Q: What surface does the binder cover?

A: A mostly helical patch on a bacterial XRE family transcriptional regulator, where exposed isoleucines lie among charged side chains. The binder is a nanobody. Every structure and binding effect described here is computed, not measured.

Q: Here is the target sequence: MGLKPSYKPLEITLIRKDKTKTDLKRDLKISPATLAKMSKGENVALSVLISICEYLECKMDEVIELVEDKETPTE

And here is the starting nanobody: QLQLVESGGGLVQAGGSLRLSCTASGSTYIMGWFRQGPGKEREFVAVIDWSDGSTYYVDSVKGRFTISRDNAKNTLYLQMNSLKSEDTAVYYCAATQSSSVGMEYWGKGTRVTVSS

The two are predicted to dock like this:
């Protein structure tokens, strides 16, 4: 059992800052592939996370957190 | 198209309480409250993740405001206690049905006036 990223903080921070993922794509030129990785809870480059923090004027813990990588027998 | 209808606004003295309600016409992923005070930009107040009940607040309202939900009625609430004059604003209910798009749907707003 290990840890994996969760970008749930980013979803909340976007709401708090009245921004959208479309704003990230347009203003930071984040690729659709990178956005898809974030939606799946996969790793992305640290440089992407840094640019998001700069854009949203927020800290890393408002973009990403680590959660247990549990196998879920349901679903 | 998802519809959001707010109610519960009004005039209240500082230190008082008020509860806002917002009924959604369908399923939502995240719902919350924003407010716009006179001459100010719209600001985030509170949000609740409809799936797991997690809540998030702007620092200025922590300990005073409580966001909650009634899943059976598709209704969002904001209990506002210990109101201050700086809480005077039009309060907007907002919602999204998707994890990746920010708030997609907005109510017309309900006015809250806190007199000192």
């Amino acid at each position: 059992m290990g840890l994996k990223p969760s970008y749930k903080p980013l979803e909340i921070t976007l709401i708090r800052k009245d921004k959208t993922k479309t704003d990230l794509k347009r203003d930071l030129k984040i690729s659709p592939a990178t956005l898809a990785k974030m939606s799946k809870g996969e790793n992305v480059a640290l440089s992407v996370l840094i640019s998001i923090c700069e854009y949203l004027e927020c800290k890393m813990d408002e973009v990403i957190e680590l959660v247990e990588d549990k196998e879920t027998p349901t679903e | 198209q998802l519809q959001l209808v707010e109610s519960g606004g009004g005039l209240v003295q500082a230190g008082g309480s008020l509860r806002l309600s917002c009924t959604a016409s369908g399923s939502t992923y995240i719902m919350g409250w924003f407010r716009q005070g006179p001459g100010k930009e719209r600001e985030f107040v509170a949000v609740i993740d409809w799936s797991d009940g997690s809540t998030y607040y702007v620092d200025s309202v922590k300990g005073r405001f409580t966001i909650s939900r009634d899943n059976a009625k598709n209704t969002l609430y904001l209990q506002m206690n210990s109101l201050k004059s700086e809480d005077t604003a039009v309060y907007y209910c907002a919602a999204t049905q998707s994890s990746s798009v920010g708030m997609e749907y907005w109510g017309k707003g309900t006015r809250v006036t806190v007199s000192s």

Numbering each chain sequentially, without an antibody scheme, how do they meet?

A: The binder's Ile30, Phe34, Phe44 and Met103 gather around target Ile15, while its Val47 and Tyr56 cover target Ile12. Binder Tyr29 hydrogen-bonds to target Glu11, and salt bridges join binder Arg42 to target Asp18 and binder Asp49 to target Lys8. This design is the first incumbent, meaning the best so far, on which new swaps are made.

Q: Does swapping Tyr29 to Phe, Tyr56 to Arg and Gly102 to Pro leave the target more firmly bound?

A: No, far less firmly, by prediction. The swaps remove a hydroxyl at target Glu11, put a charge beside target Ile12 and stiffen the loop near target Thr20. The design cannot be placed reliably, so its contacts are unknown and no one swap takes the blame.

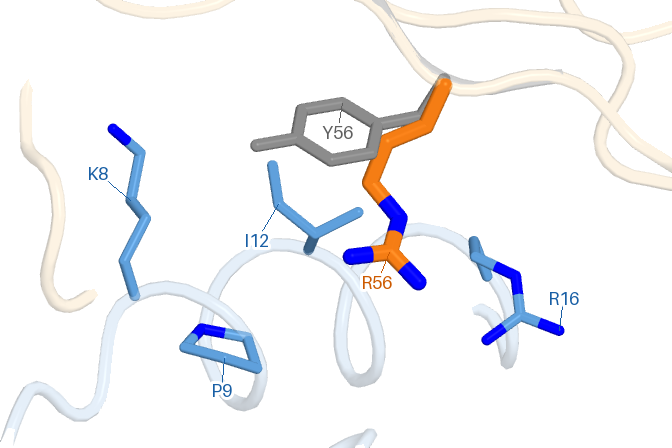
Tyr56 to Arg, overlaid on the earlier pose, with the old side chain gray, the new one orange, and target Lys8, Pro9, Ile12 and Arg16 blue. Only one of the repeated predictions is pictured each time, with dashes for its possible hydrogen bonds; the discussion ignores those that don't recur across predictions.

Q: Would Ser100 to Leu improve on the incumbent?

A: Yes, a large predicted improvement, and this becomes the incumbent. In the binder's third loop, serine rests against target Lys21. Leucine instead reaches target Tyr7, Leu10, Glu11, Met38 and Ser39, adding a backbone hydrogen bond to Glu11. Binder Ser99 and Val101 also gain hydrogen bonds, to target Glu11 and Lys21 respectively. Filling a partly hydrophobic pocket probably anchors the loop.

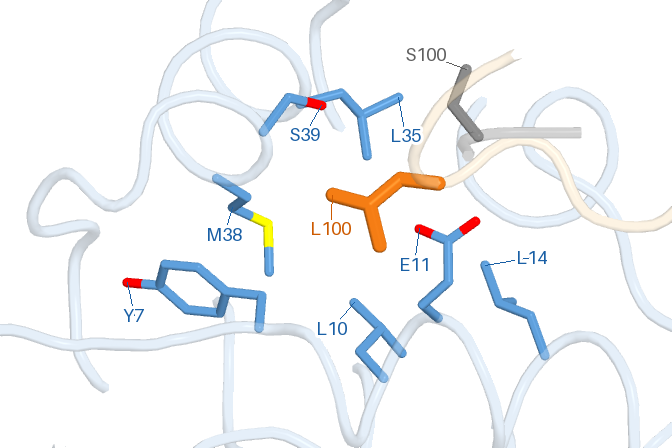
Ser100 to Leu, among target Tyr7, Leu10, Glu11, Met38 and Ser39.

Q: How do Ile30 to Leu and Val101 to Gln change binding?

A: They boost predicted binding, and both carry forward. Leu30 keeps the contact with target Ile15 and extends to Ile12. Gln101, like valine, pairs its backbone with that of target Lys21, though binder Ser99 loses its bond to target Glu11. Better coverage of the isoleucines may explain the gain, but neither swap is tested alone.

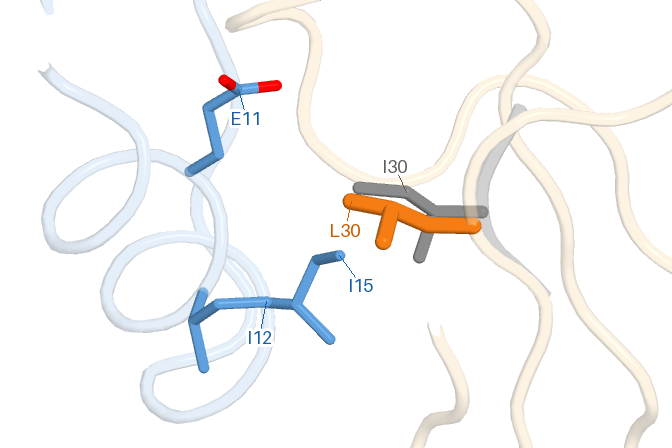
Ile30 to Leu, beside target Glu11, Ile12 and Ile15.

Q: Is the interaction likely to be reinforced by Tyr56 to Glu with Met103 to Thr?

A: No, it is predicted to be badly undermined. The incumbent's Tyr56 and Met103 lie against target Ile12 and Ile15. Shorter, more polar replacements plausibly suit those greasy surfaces poorly, although no trustworthy arrangement emerges to confirm it.

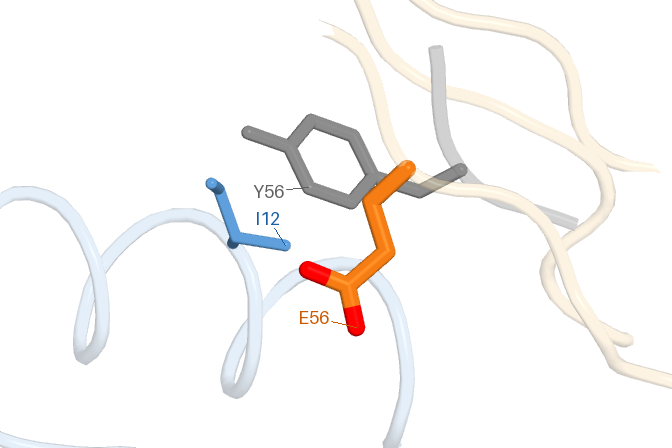
Tyr56 to Glu, with target Ile12.

Q: Do Thr28 to Ile, Asp49 to Glu and Ser99 to Lys give a firmer hold than the incumbent's?

A: Yes, the modelled hold is firmer, making this the new incumbent. Glu49 keeps the salt bridge to target Lys8 and also nestles against it, perhaps thanks to its extra length. Lys99 trades serine's hydrogen bond with target Ser39 for contact with Glu11, while binder Leu100 loses its backbone bond to that glutamate. Position 28 has no lasting contact either way. The credit belongs to the set.

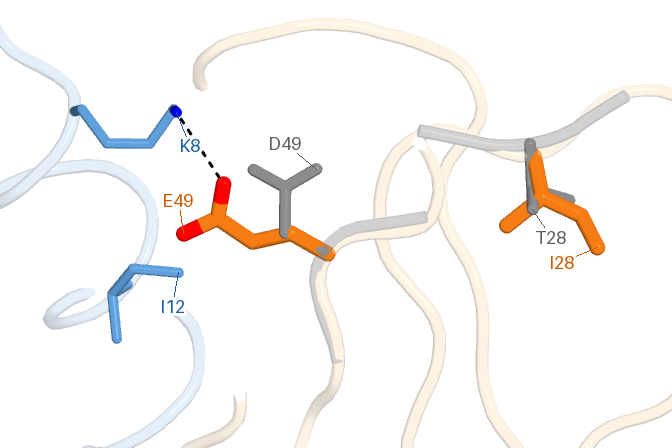
Asp49 to Glu and Thr28 to Ile, with target Lys8 and Ile12.

Q: Would trading the incumbent for a design with Leu100 to Trp and Met103 to Ile be an improvement?

A: No, a major computed setback. Tryptophan touches target Tyr7, Leu14 and Lys21 but gives up Met38 and Ser39, and binder Gln101 loses its backbone bond to target Lys21. Binder Glu49 and Lys99 also lose packing. The bulky ring may displace the loop, though Ile103 could contribute despite still meeting target Ile15.

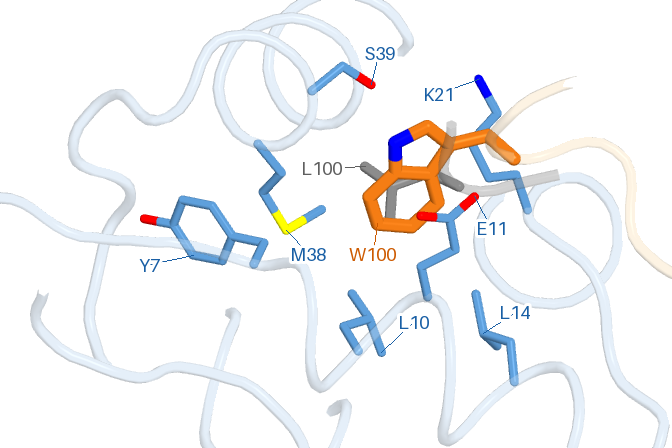
Leu100 to Trp, among target Tyr7, Leu10, Glu11, Leu14, Lys21, Met38 and Ser39.

Q: Briefly, what do Leu100 to Val and Met103 to Val do to binding?

A: They leave predicted binding about as is, so the incumbent stays. Val100 keeps target Glu11 and Met38, loses Leu10 and Ser39, and makes a backbone hydrogen bond to Glu11. Val103 only grazes target Ile15 and Thr20, while binder Leu30 gains contact with target Glu11. The gains may offset the lost packing.

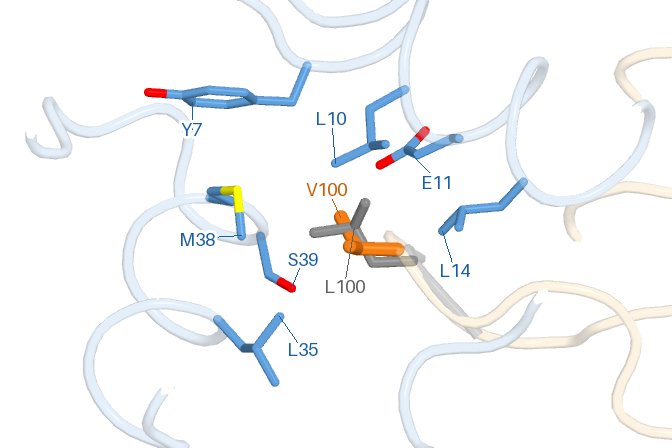
Leu100 to Val, with target Leu10, Glu11, Met38 and Ser39.

Q: Are Tyr56 to Phe and Leu100 to Ser likely to reinforce the interaction?

A: No, they are expected to undermine it severely. Phe56 still covers target Ile12, but Ser100 abandons the pocket and merely brushes target Lys21. Since the opposite swap at 100 helps so much alone, losing leucine is the likelier cause.

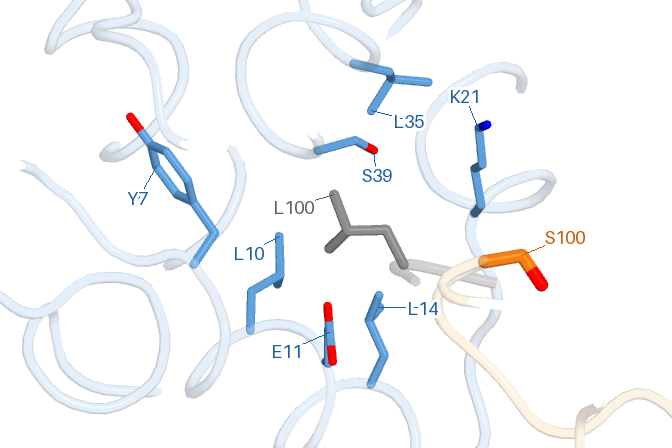
Leu100 to Ser, with target Tyr7, Leu10, Glu11, Lys21 and Ser39.

Q: Does Met103 to Asn alone leave the target more firmly bound?

A: No, much less firmly in the prediction. Methionine leans on target Ile15, whereas the asparagine design finds no dependable binding position. Shortness alone seems an unlikely reason, given the tolerated design with Val103. A polar amide probably fits badly beside isoleucine.

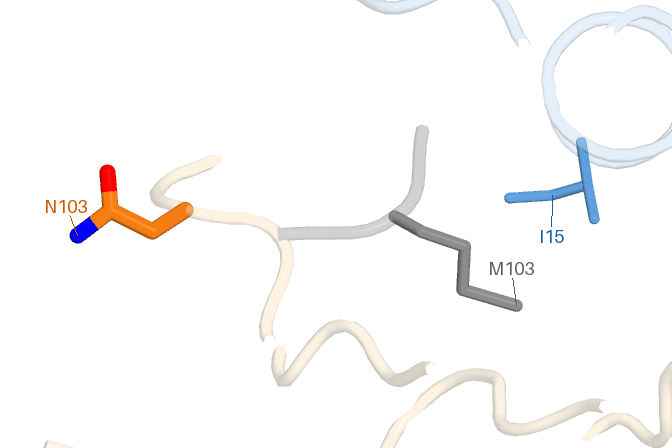
Met103 to Asn, overlaid on the earlier pose beside target Ile15.

Q: Would Met103 to Tyr be a step up from the incumbent?

A: No, a large predicted step down. Tyrosine still contacts target Ile15. Elsewhere, target Lys8 loses its packing with binder Glu49 and gains a salt bridge to binder Asp52. The rigid ring may shift the fit, but these contacts do not explain so large a loss.

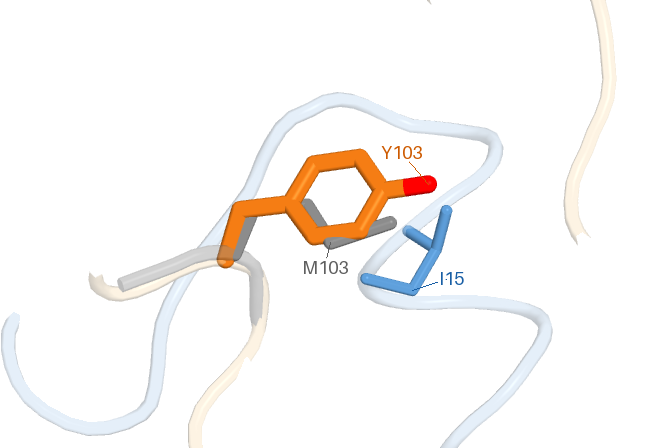
Met103 to Tyr, next to target Ile15.

Q: How does binding respond to Lys99 to Asn, Gln101 to Asp and Gly102 to Trp?

A: Computed binding erodes sharply. In the incumbent, Lys99 meets target Glu11, Gln101 bonds to the backbone of target Lys21, and Gly102 skims target Leu14, Ile15, Lys19 and Thr20. Tryptophan may not fit that space, and aspartate could disturb the loop, but the new geometry is too uncertain to tell.

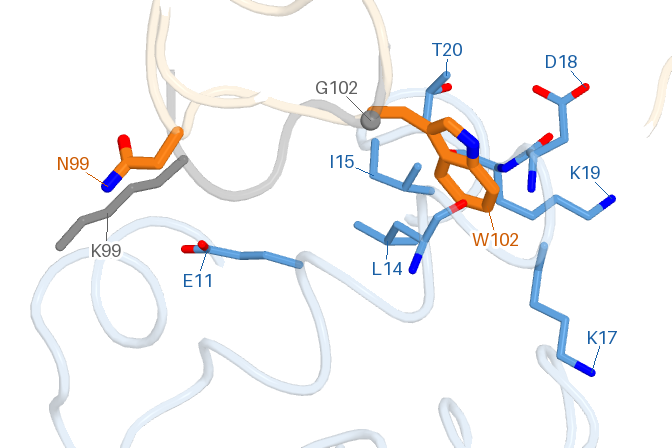
Gly102 to Trp and Lys99 to Asn, overlaid on the earlier pose near target Glu11, Leu14, Ile15, Lys19 and Thr20.

Q: Is Lys99 to Asn by itself likely to reinforce the interaction?

A: No, the prediction leaves it about the same, and Lys99 stays. Asparagine exchanges the contact with target Glu11 for contact with Ser39 and a hydrogen bond to its backbone, apparently an even trade. That points toward the swaps at 101 and 102 for the previous design's loss.

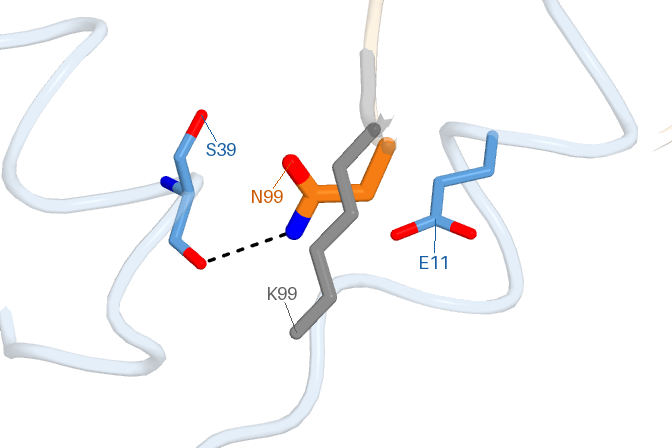
Lys99 to Asn, with target Glu11 and Ser39.

Q: Is the target held more firmly with Tyr29 to Asn, Glu49 to Tyr and Gln101 to His?

A: No, less firmly, as modelled. Asn29 keeps a hydrogen bond to target Glu11 but lacks the ring's packing. Tyr49 touches target Lys8 and Ile12 and bonds to Glu11, while the Lys8 salt bridge passes to binder Asp52. His101 preserves the backbone bond to target Lys21, and binder Leu100 gains contacts. The losses at 29 and 49 may outweigh these additions, but the contacts do not settle it.

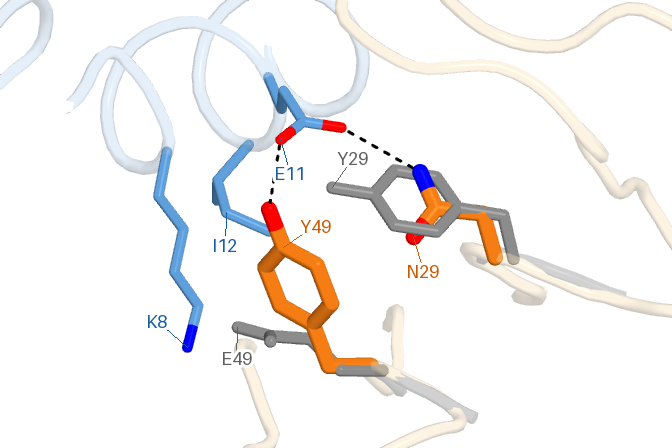
Glu49 to Tyr and Tyr29 to Asn, with target Lys8, Glu11 and Ile12.

Q: Would Tyr56 to His plus Gly102 to Lys improve on the incumbent?

A: No, a steep predicted setback, with no reliable placement on the target. Histidine offers target Ile12 a smaller, more polar ring. Lysine adds bulk and positive charge where glycine sits close to target Lys19. Either could be responsible.

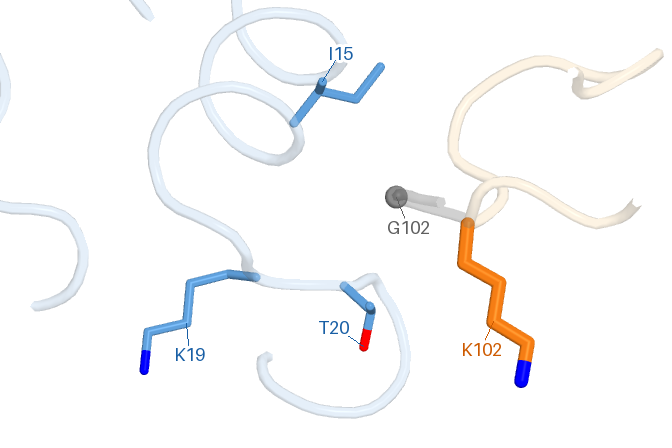
Gly102 to Lys, near target Ile15, Lys19 and Thr20.

Q: What happens to binding with Leu100 to Lys, Gly102 to Leu and Met103 to Phe?

A: It is predicted to erode greatly. A charge replaces leucine beside target Leu10 and Met38, while both other swaps add bulk near target Ile15. Burying charge and crowding the loop are plausible costs, although the bound arrangement is unresolved.

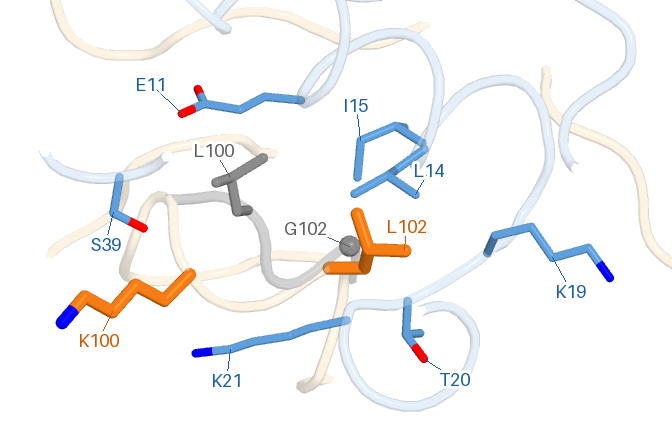
Leu100 to Lys and Gly102 to Leu, overlaid on the earlier pose with target Glu11, Leu14, Ile15, Lys21 and Ser39.

Q: Is Tyr29 to Phe alone likely to strengthen the interaction?

A: No, it is expected to weaken it. The ring still lies against target Glu11, but the hydrogen bond disappears with the hydroxyl, suggesting that this bond is useful. The loss is milder than when Arg56 and Pro102 accompany the same swap.

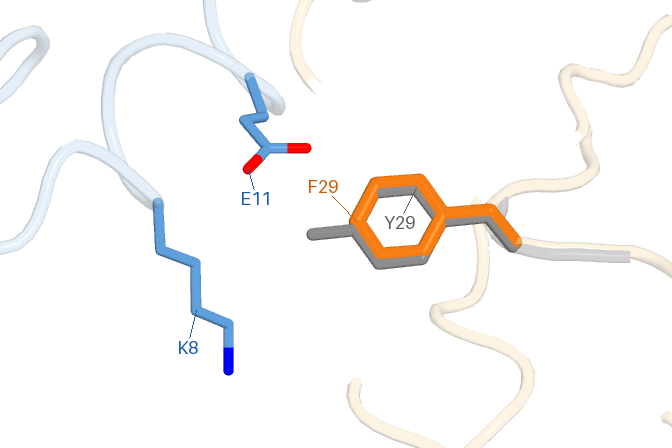
Tyr29 to Phe, beside target Lys8 and Glu11.

Q: Do Lys99 to Ser and Leu100 to Asp bind the target more firmly than the incumbent does?

A: No, far less firmly, by computation. Ser99 scarcely reaches target Glu11, and Asp100 leaves the pocket for a glancing contact with target Lys21. Binder Gln101 loses its backbone bond to that lysine, and binder Phe34 parts from target Asp18. Serine at 99 appears in earlier incumbents, so a carboxylate unsuited to the pocket is the stronger suspect.

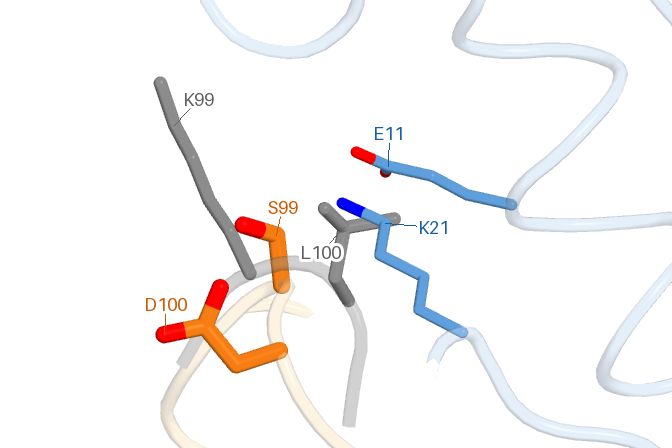
Leu100 to Asp and Lys99 to Ser, with the old binder overlaid on the new pose near target Glu11 and Lys21.

Q: Which design comes out best overall?

A: The one combining Thr28 to Ile, Ile30 to Leu, Asp49 to Glu, Ser99 to Lys, Ser100 to Leu and Val101 to Gln. It is predicted to bind far better than the start, with a confidently modelled interface.

Its sequence is: QLQLVESGGGLVQAGGSLRLSCTASGSIYLMGWFRQGPGKEREFVAVIEWSDGSTYYVDSVKGRFTISRDNAKNTLYLQMNSLKSEDTAVYYCAATQSKLQGMEYWGKGTRVTVSS

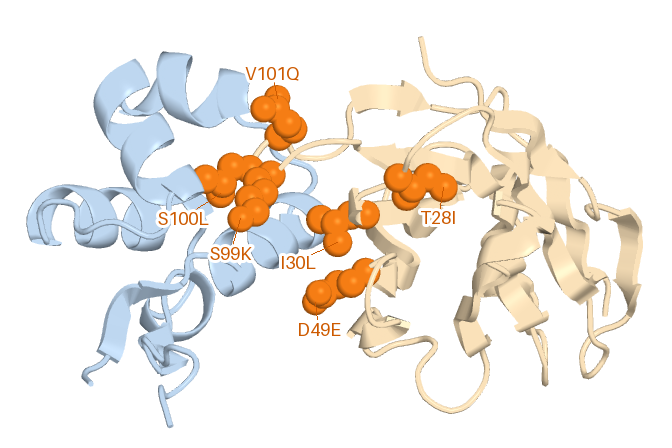
The whole final complex, with the target pale blue, the binder pale orange and the side chains that differ from the start as orange spheres.

Q: So what does this target want from a binder?

A: The predictions favor a medium-sized aliphatic side chain at binder position 100, in the pocket by target Leu10 and Met38. Leucine gives the clearest gain, and valine is tolerated alongside Val103. They also favor hydrophobic cover for target Ile12 and Ile15, supplied by binder Leu30, Phe34, Phe44, Val47, Tyr56 and Met103.

Around that core, the favored design matches the target's polar groups: binder Tyr29 offers a hydroxyl to target Glu11, binder Glu49 and Arg42 pair with target Lys8 and Asp18, and the backbone at 101 bonds to target Lys21. Binder position 99 accepts lysine or asparagine.

The predictions argue against asparagine or tyrosine at 103, serine at 100 and removing the hydroxyl at 29. With less certainty, because those swaps come in groups, they also discourage charge or tryptophan at 100 and replacing the binder's Tyr56 or Gly102.